User: What surface does this 90-residue minibinder cover on its target, a PilZ domain-containing protein from Gammaproteobacteria?

Target: MNASAPSPRQGILLLKIKDVNSLYISYMPFLKNGGLFAPTAQRYNLGDEVALLVTLIDESERLSVAGKVVWITPVGAQGNRTAGVGIQFNESSESEAARQRIEGLLAGSLTSERPTQTM

Starting binder: SEEERYEANFRAILEAVKGRDPNPSASLLVNKIFFMSGSKSPKLALDVLREVLKKQSKEKLRELKEKLEPLKGEPFYGDAIKIIDELLAQ

A model of the two together, with the target as the first chain:
Amino acid sequence: MNASAPSPRQGILLLKIKDVNSLYISYMPFLKNGGLFAPTAQRYNLGDEVALLVTLIDESERLSVAGKVVWITPVGAQGNRTAGVGIQFNESSESEAARQRIEGLLAGSLTSERPTQTM
Amino acid sequence: SEEERYEANFRAILEAVKGRDPNPSASLLVNKIFFMSGSKSPKLALDVLREVLKKQSKEKLRELKEKLEPLKGEPFYGDAIKIIDELLAQ
């Protein structure tokens, strides 16, 4: 009966991460399945579903993961925090691969005590 | 308000960390505790911290406590150390 059922509208969020330091400050390691903070002025609600398209370091790697908004830093937030959203990855093989790749790139960088964009 | 936004953020994160089994380094944990220490919602931040730390090995918790010890006089860090001590006693 339902071979082409309508899909809910999905947001697409593009994220370019130019170096390991930018990846470090964006990565949200404590989220189930992992997550990334994506700078954006677009408005979201907590719980919104997002397709995150990531270009990593020198544009040699690209990741595509679906997730949901679990953190919002609004425009004008105190402390000069970058406006954007934290996206928790959905449970999937794509998310597992993305998490493993990100954590591999961050090996050796996890000794830092410097601030990050989110928890 | 900014406080209300932090509360909503930490409530969403609290659910997102449940059932999680990561193996972060102690230094990464220090970094995240530093971030959380600036929270406008410290009670919820500590709830999230507890969910994260209760999945960590006792060896990791001891290492983390050592790194936090110089900061124990600061309120959020003192509370974080209390959580660690509770978990080590289990």

Reply: It covers a largely hydrophobic patch around the target's loop residues P29 and F30 and strand residues V70, W71 and I72, extending to the C-terminal tail. The binder's first helix lies against the strand, and its following loop and second helix also meet the target. All structures and outcomes here are computed predictions, untested by experiment.

User: What does R5Q do in the binder's first helix?

Reply: The variant ranks higher and becomes the template, the design that further substitutions build on. Arginine rests against the target's P74, whereas glutamine lies on I72. A shorter, uncharged side chain may sit more comfortably beside that hydrophobic strand residue.

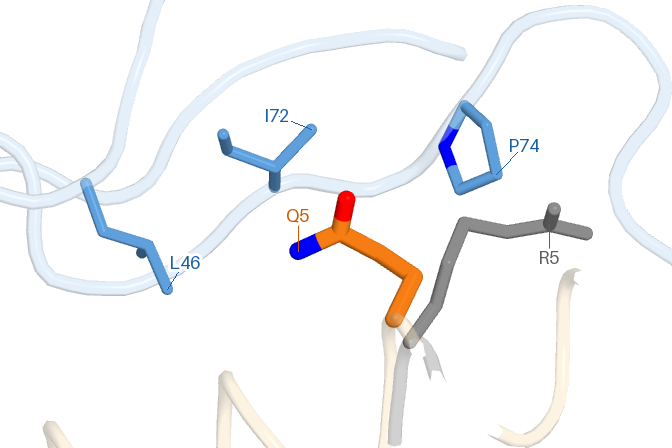
R5Q near the target's L46, I72 and P74, with the old side chain gray, the new one orange and target residues blue. Dashes in these pictures mark polar contacts in a single prediction; only those that persist from model to model count as bonds in the text.

User: And S27K/L28H/M36L in the second helix?

Reply: Predicted affinity rises, so all three join the template. Serine only grazes the target's L110, while lysine reaches E113. Histidine keeps leucine's contacts with the target's Y24 and L110, trades P29 for F30, and hydrogen-bonds to the S112 backbone. Position 36 still touches the target's M119. Histidine's ability to both pack and bond may help, but no substitution is tested alone.

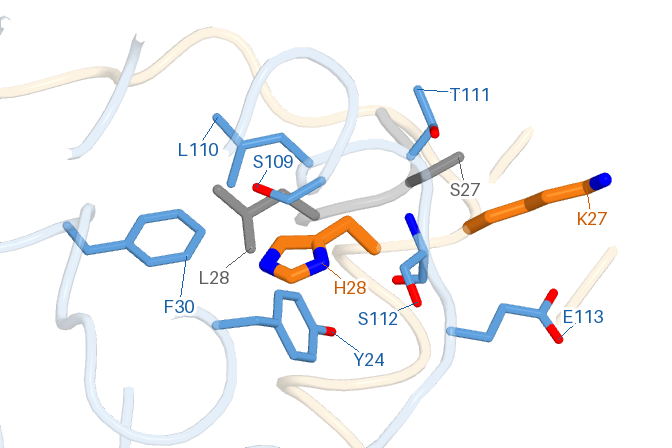
L28H and S27K with the target's Y24, F30, L110, S112 and E113.

User: How about Y6I/P22M/P24W, across the first helix and the loop after it?

Reply: This is a poorer predicted binder. Isoleucine loses the tyrosine's contact with the target's W71. Methionine keeps the target's P29 but loses F30, while tryptophan touches both. Removing an aromatic contact could be costly, as could replacing two prolines that stiffen the loop.

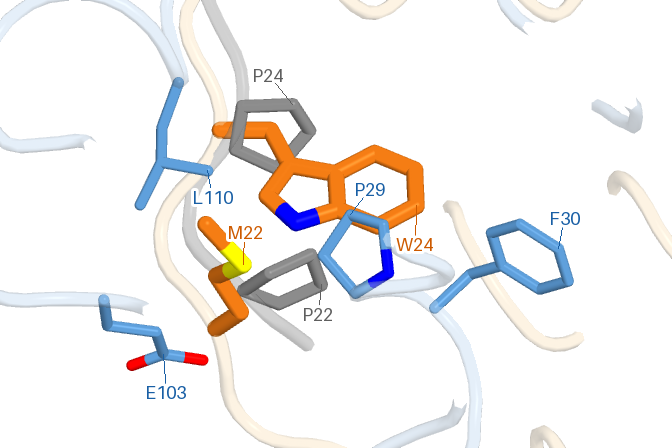
P22M and P24W beside the target's P29, F30, E103 and L110.

User: What happens with F35R in the second helix?

Reply: It is predicted to bind worse. Phenylalanine nestles among the target's W71, R81, T118 and M119; arginine gives that up for a hydrogen bond to the T116 backbone. In this pose, the bond probably cannot repay the lost packing.

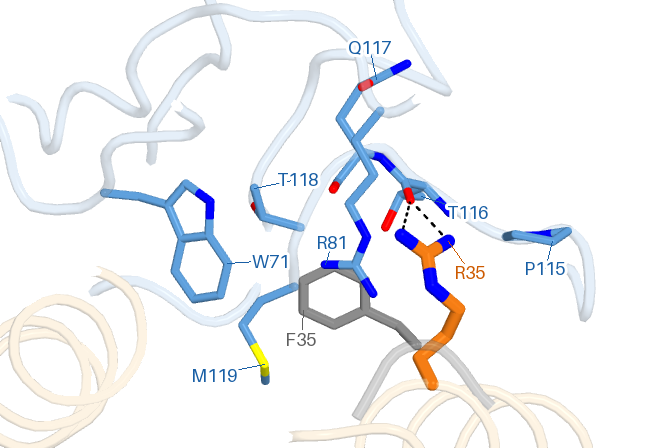
F35R among the target's W71, R81, T116, T118 and M119.

User: What about A16M in the first helix?

Reply: Predicted affinity falls sharply. The backbone hydrogen bond to the target's K32 survives, and methionine adds contacts with L31 and Q88. However, the binder's I13 loses the target's V70, and its P22 loses P29. The long side chain may be nudging its neighbours out of place.

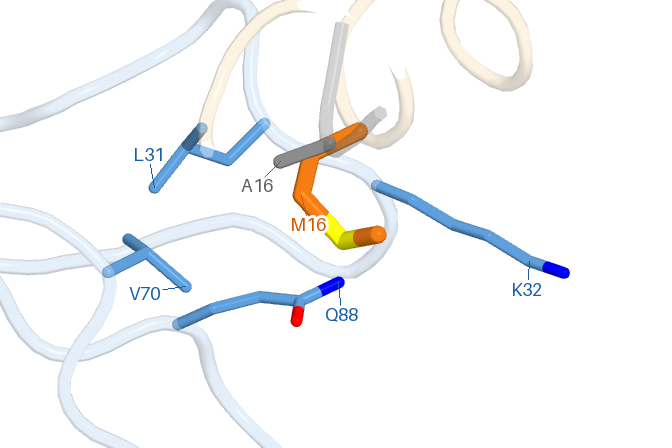
A16M near the target's L31, K32, V70 and Q88.

User: How does F10V/K27R/K40E fare?

Reply: It ranks far lower, with no reliable binding pose to inspect. In the template, the binder's F10 leans on the target's W71, K27 on E113, and loop residue K40 hydrogen-bonds to Q78. Shrinking the aromatic ring or reversing the charge at 40 might be responsible, but the effects cannot be separated.

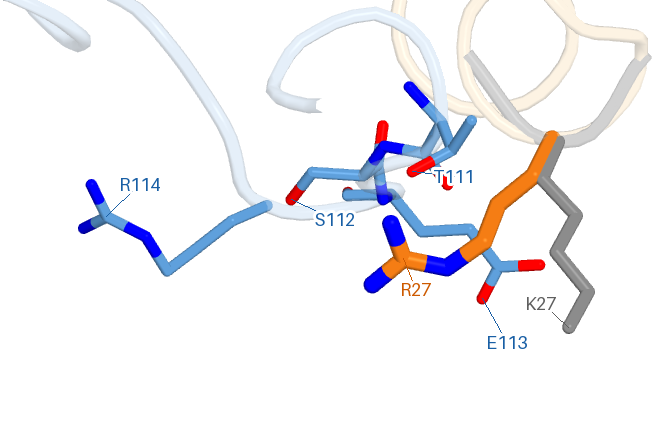
K27R, laid onto the template's pose, near the target's T111, S112, E113 and R114.

User: And V17Y/R20H/P22I, where the first helix runs into the loop?

Reply: The variant is expected to be a much weaker binder. Tyrosine still touches the target's F30, but positions 20 and 22 lose steady contact. Arginine's hydrogen bond to the target's P29 backbone, its packing against L31 and K32, and its salt bridge with E103 all disappear. Histidine, shorter and mostly uncharged, is a poor stand-in, which plausibly explains part of the drop.

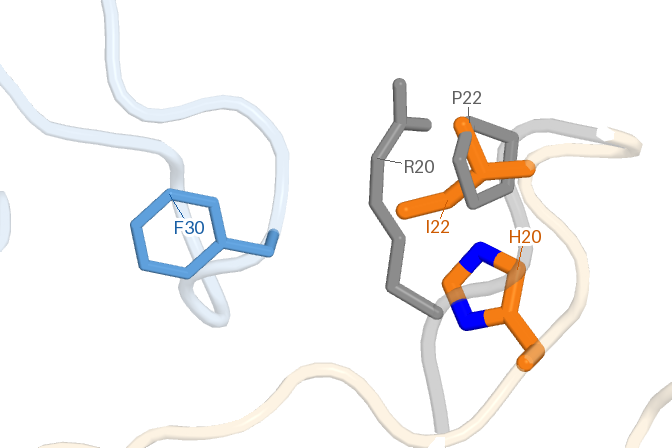
R20H and P22I near the target's F30, with the old binder laid onto the new pose.

User: What does V17S do?

Reply: It ranks lower. Valine sits against the target's F30, whereas serine only brushes F30, L31 and K32. A small polar side chain probably covers that aromatic ring poorly.

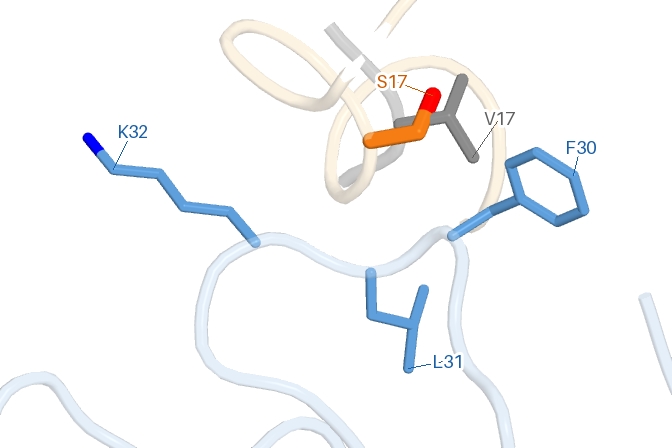
V17S beside the target's F30, L31 and K32.

User: What about L29A in the second helix?

Reply: This is a better predicted binder and becomes the template. Alanine touches the target's F30 as leucine does, but the pose shifts. The binder's I13 now reaches that ring and its N23 hydrogen-bonds to the target's P29 backbone, while its P22 and P24 leave F30. Trimming the side chain may let the binder settle more favorably around the ring.

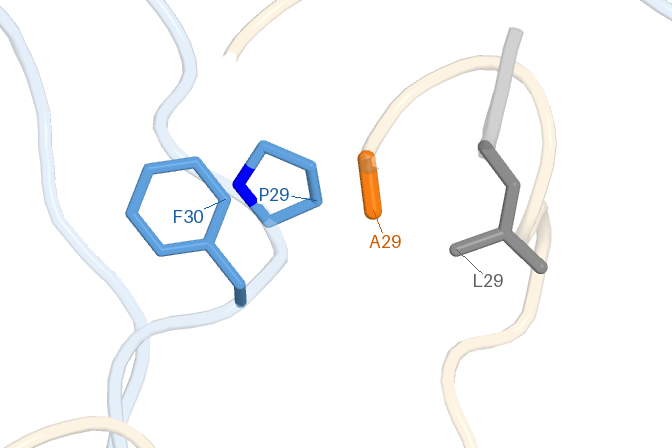
L29A with the target's P29 and F30, the old binder laid onto the new pose.

User: How does N9D/R20W/N31W compare?

Reply: It is predicted to bind far worse, and no dependable pose emerges. In the template, the binder's N9 hydrogen-bonds to the target's I72 backbone, R20 bonds to the P29 backbone and E103, and N31 bonds to Y24. Aspartate lacks asparagine's donor group, and bulky tryptophans are unlikely to reproduce the other bonds. Any of these could contribute.

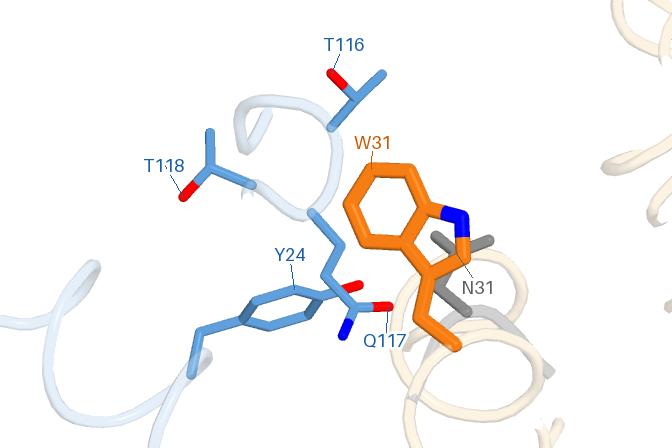
N31W, laid onto the template's pose, near the target's Y24, T116, Q117 and T118.

User: And K32M in the binder's second helix?

Reply: Predicted affinity falls steeply. Lysine lies along the target's P29 and F30 and hydrogen-bonds to the I25 backbone; methionine keeps only F30. The pose shifts, and the binder's R20 loses its salt bridge to the target's E103. Lysine's amino group, which methionine lacks, seems to help hold the arrangement in place.

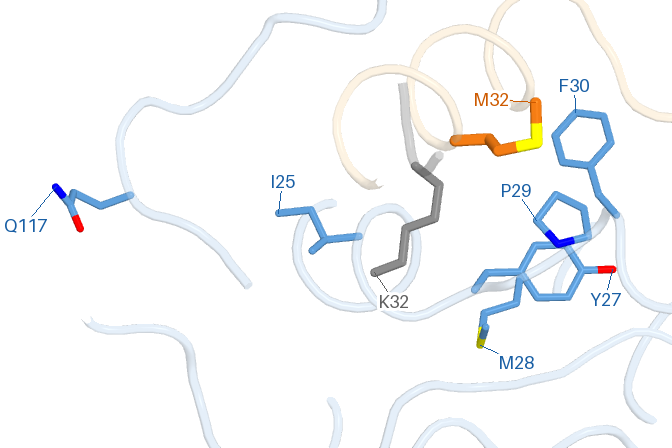
K32M near the target's I25, P29 and F30.

User: What comes of N9E/I13Q/V17F along the first helix?

Reply: It is a far poorer predicted binder, without a trustworthy pose. The template's I13 fits among the target's F30, L31, V70 and W71, an unpromising place for polar glutamine. Glutamate cannot donate the hydrogen bond that the binder's N9 makes, and phenylalanine at 17 might crowd the target's F30. Their individual effects are unresolved.

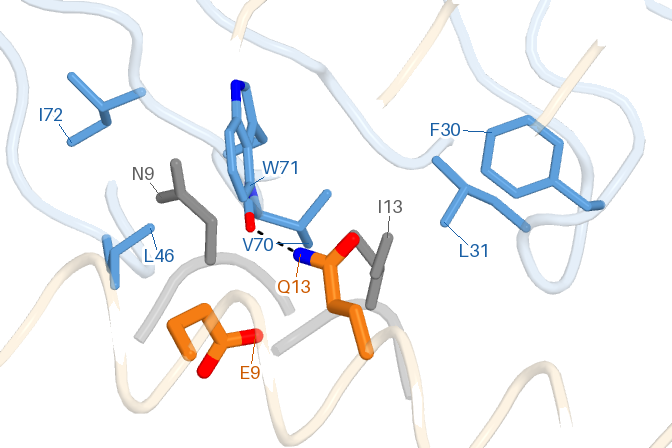
I13Q and N9E with the target's F30, L31, V70, W71 and I72.

User: What about S39G, in the loop after the second helix?

Reply: It ranks about the same, so the template stays. Neither serine nor glycine makes lasting contact with the target, which may explain the indifference.

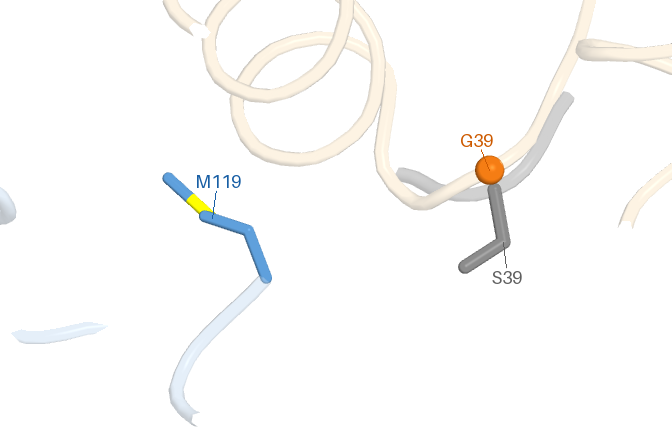
S39G near the target's M119.

User: What does F35R do on the current template?

Reply: Predicted affinity is essentially unchanged. Here the binder's F35 contributes just a backbone hydrogen bond to the target's R81, and arginine only skims I25 and R81. The ring's earlier packing is already gone, so there is probably little to lose.

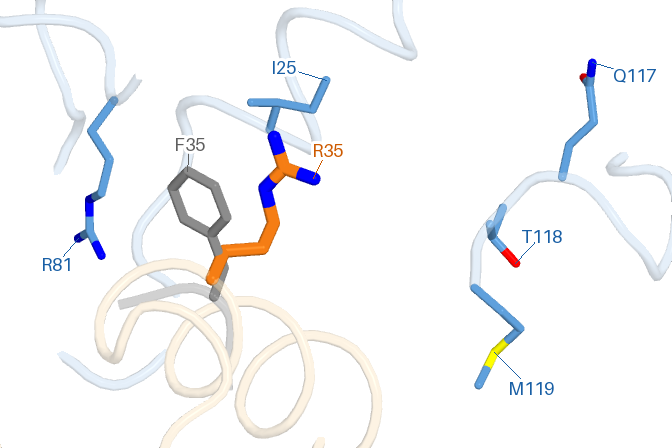
F35R near the target's I25, R81 and M119.

User: And E2D/A8D/A16V in the first helix?

Reply: The variant ranks level with the template and is not kept. Aspartate at 2 retains the hydrogen bond to the target's Q78 backbone but loses packing on A77 and Q78. Position 8 grazes the target's L46 either way. Valine keeps the backbone bond to the target's K32 and adds contact with Q88. It may fit more easily than methionine, though the template and accompanying substitutions differ too.

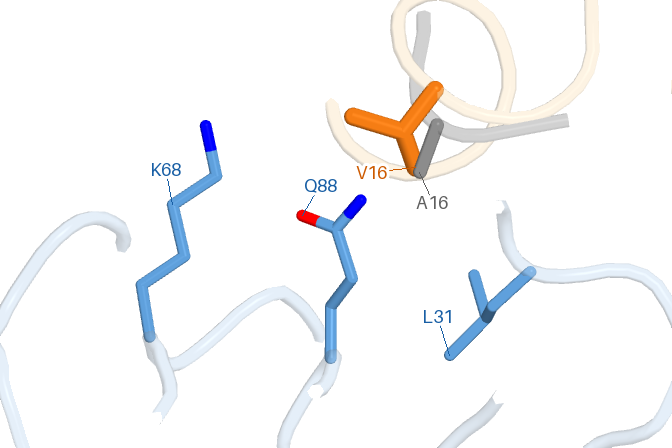
A16V beside the target's L31, K68 and Q88.

User: How does V17S fare on this template?

Reply: It is expected to be a much weaker binder. Serine again makes only glancing contact with the target's F30, and this time the pose shifts. The binder's I13 loses the target's L31, R20 loses F30, and N23 loses its bond to P29. Valine appears to support the surrounding contacts as well as its own.

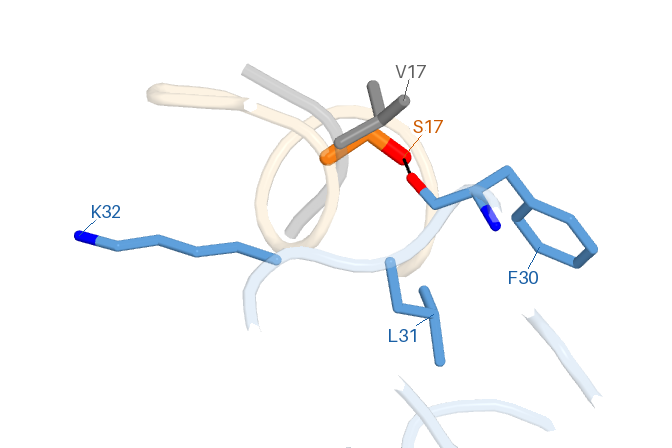
V17S with the target's F30, L31 and K32.

User: What does A12S do in the first helix?

Reply: Predicted affinity holds steady, and alanine stays. Serine keeps contact with the target's V70, hydrogen-bonds to its backbone and touches L46. The new bond may merely offset the cost of taking a hydroxyl out of water.

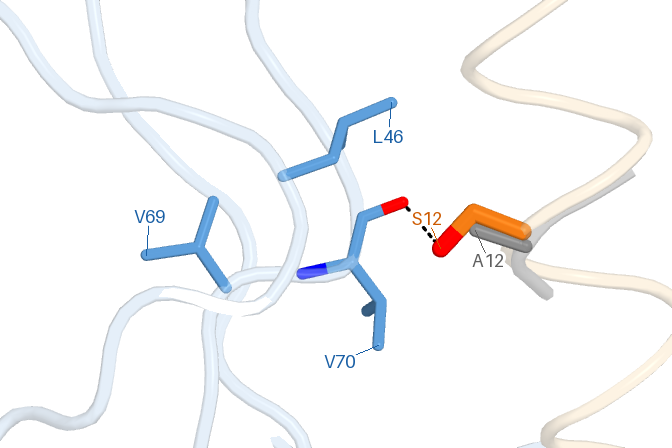
A12S near the target's L46, V69 and V70.

User: And A8S, a turn earlier?

Reply: The ranking hardly moves, and the template stands. Both side chains scarcely reach the target's L46, so this position probably matters little.

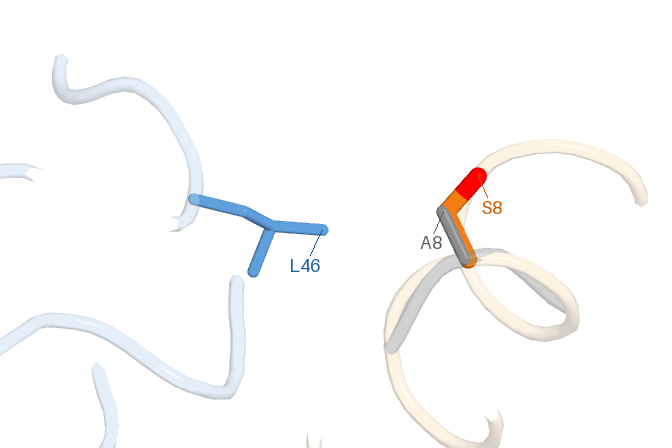
A8S near the target's L46.

User: Which design is best overall?

Reply: The template carrying R5Q/S27K/L28H/L29A/M36L ranks far higher than the start, and its predicted interface is confident.

Final binder: SEEEQYEANFRAILEAVKGRDPNPSAKHAVNKIFFLSGSKSPKLALDVLREVLKKQSKEKLRELKEKLEPLKGEPFYGDAIKIIDELLAQ

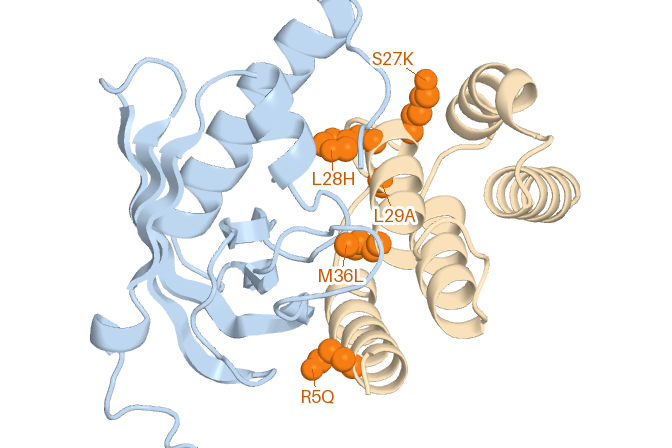
The final complex, with the target pale blue, the binder pale orange and side chains that differ from the start as orange spheres.

User: What does this target want from a binder?

Reply: The predictions favor close hydrophobic cover of the target's F30 and W71. The binder's I13 touches both, as does L36, while V17 and a small A29 meet F30, and aromatic Y6 and F10 meet W71.

They also favor hydrogen bonds around that core: lysine at binder position 32 to the target's I25 backbone, asparagine at 9 to I72, and arginine at 20 to P29, with a salt bridge to E103. Glutamine is preferred to arginine at 5. Evidence for binder positions 6, 9, 10, 13, 20 and 36 rests on contacts and combined substitutions, so it is less certain.

Binder positions 8, 12 and 39 tolerate the small changes tried, and the value of phenylalanine at 35 depends on the pose. The predictions argue against serine at 17, methionine at 16 or 32, and combinations that strip several hydrogen-bonding or aromatic anchors at once.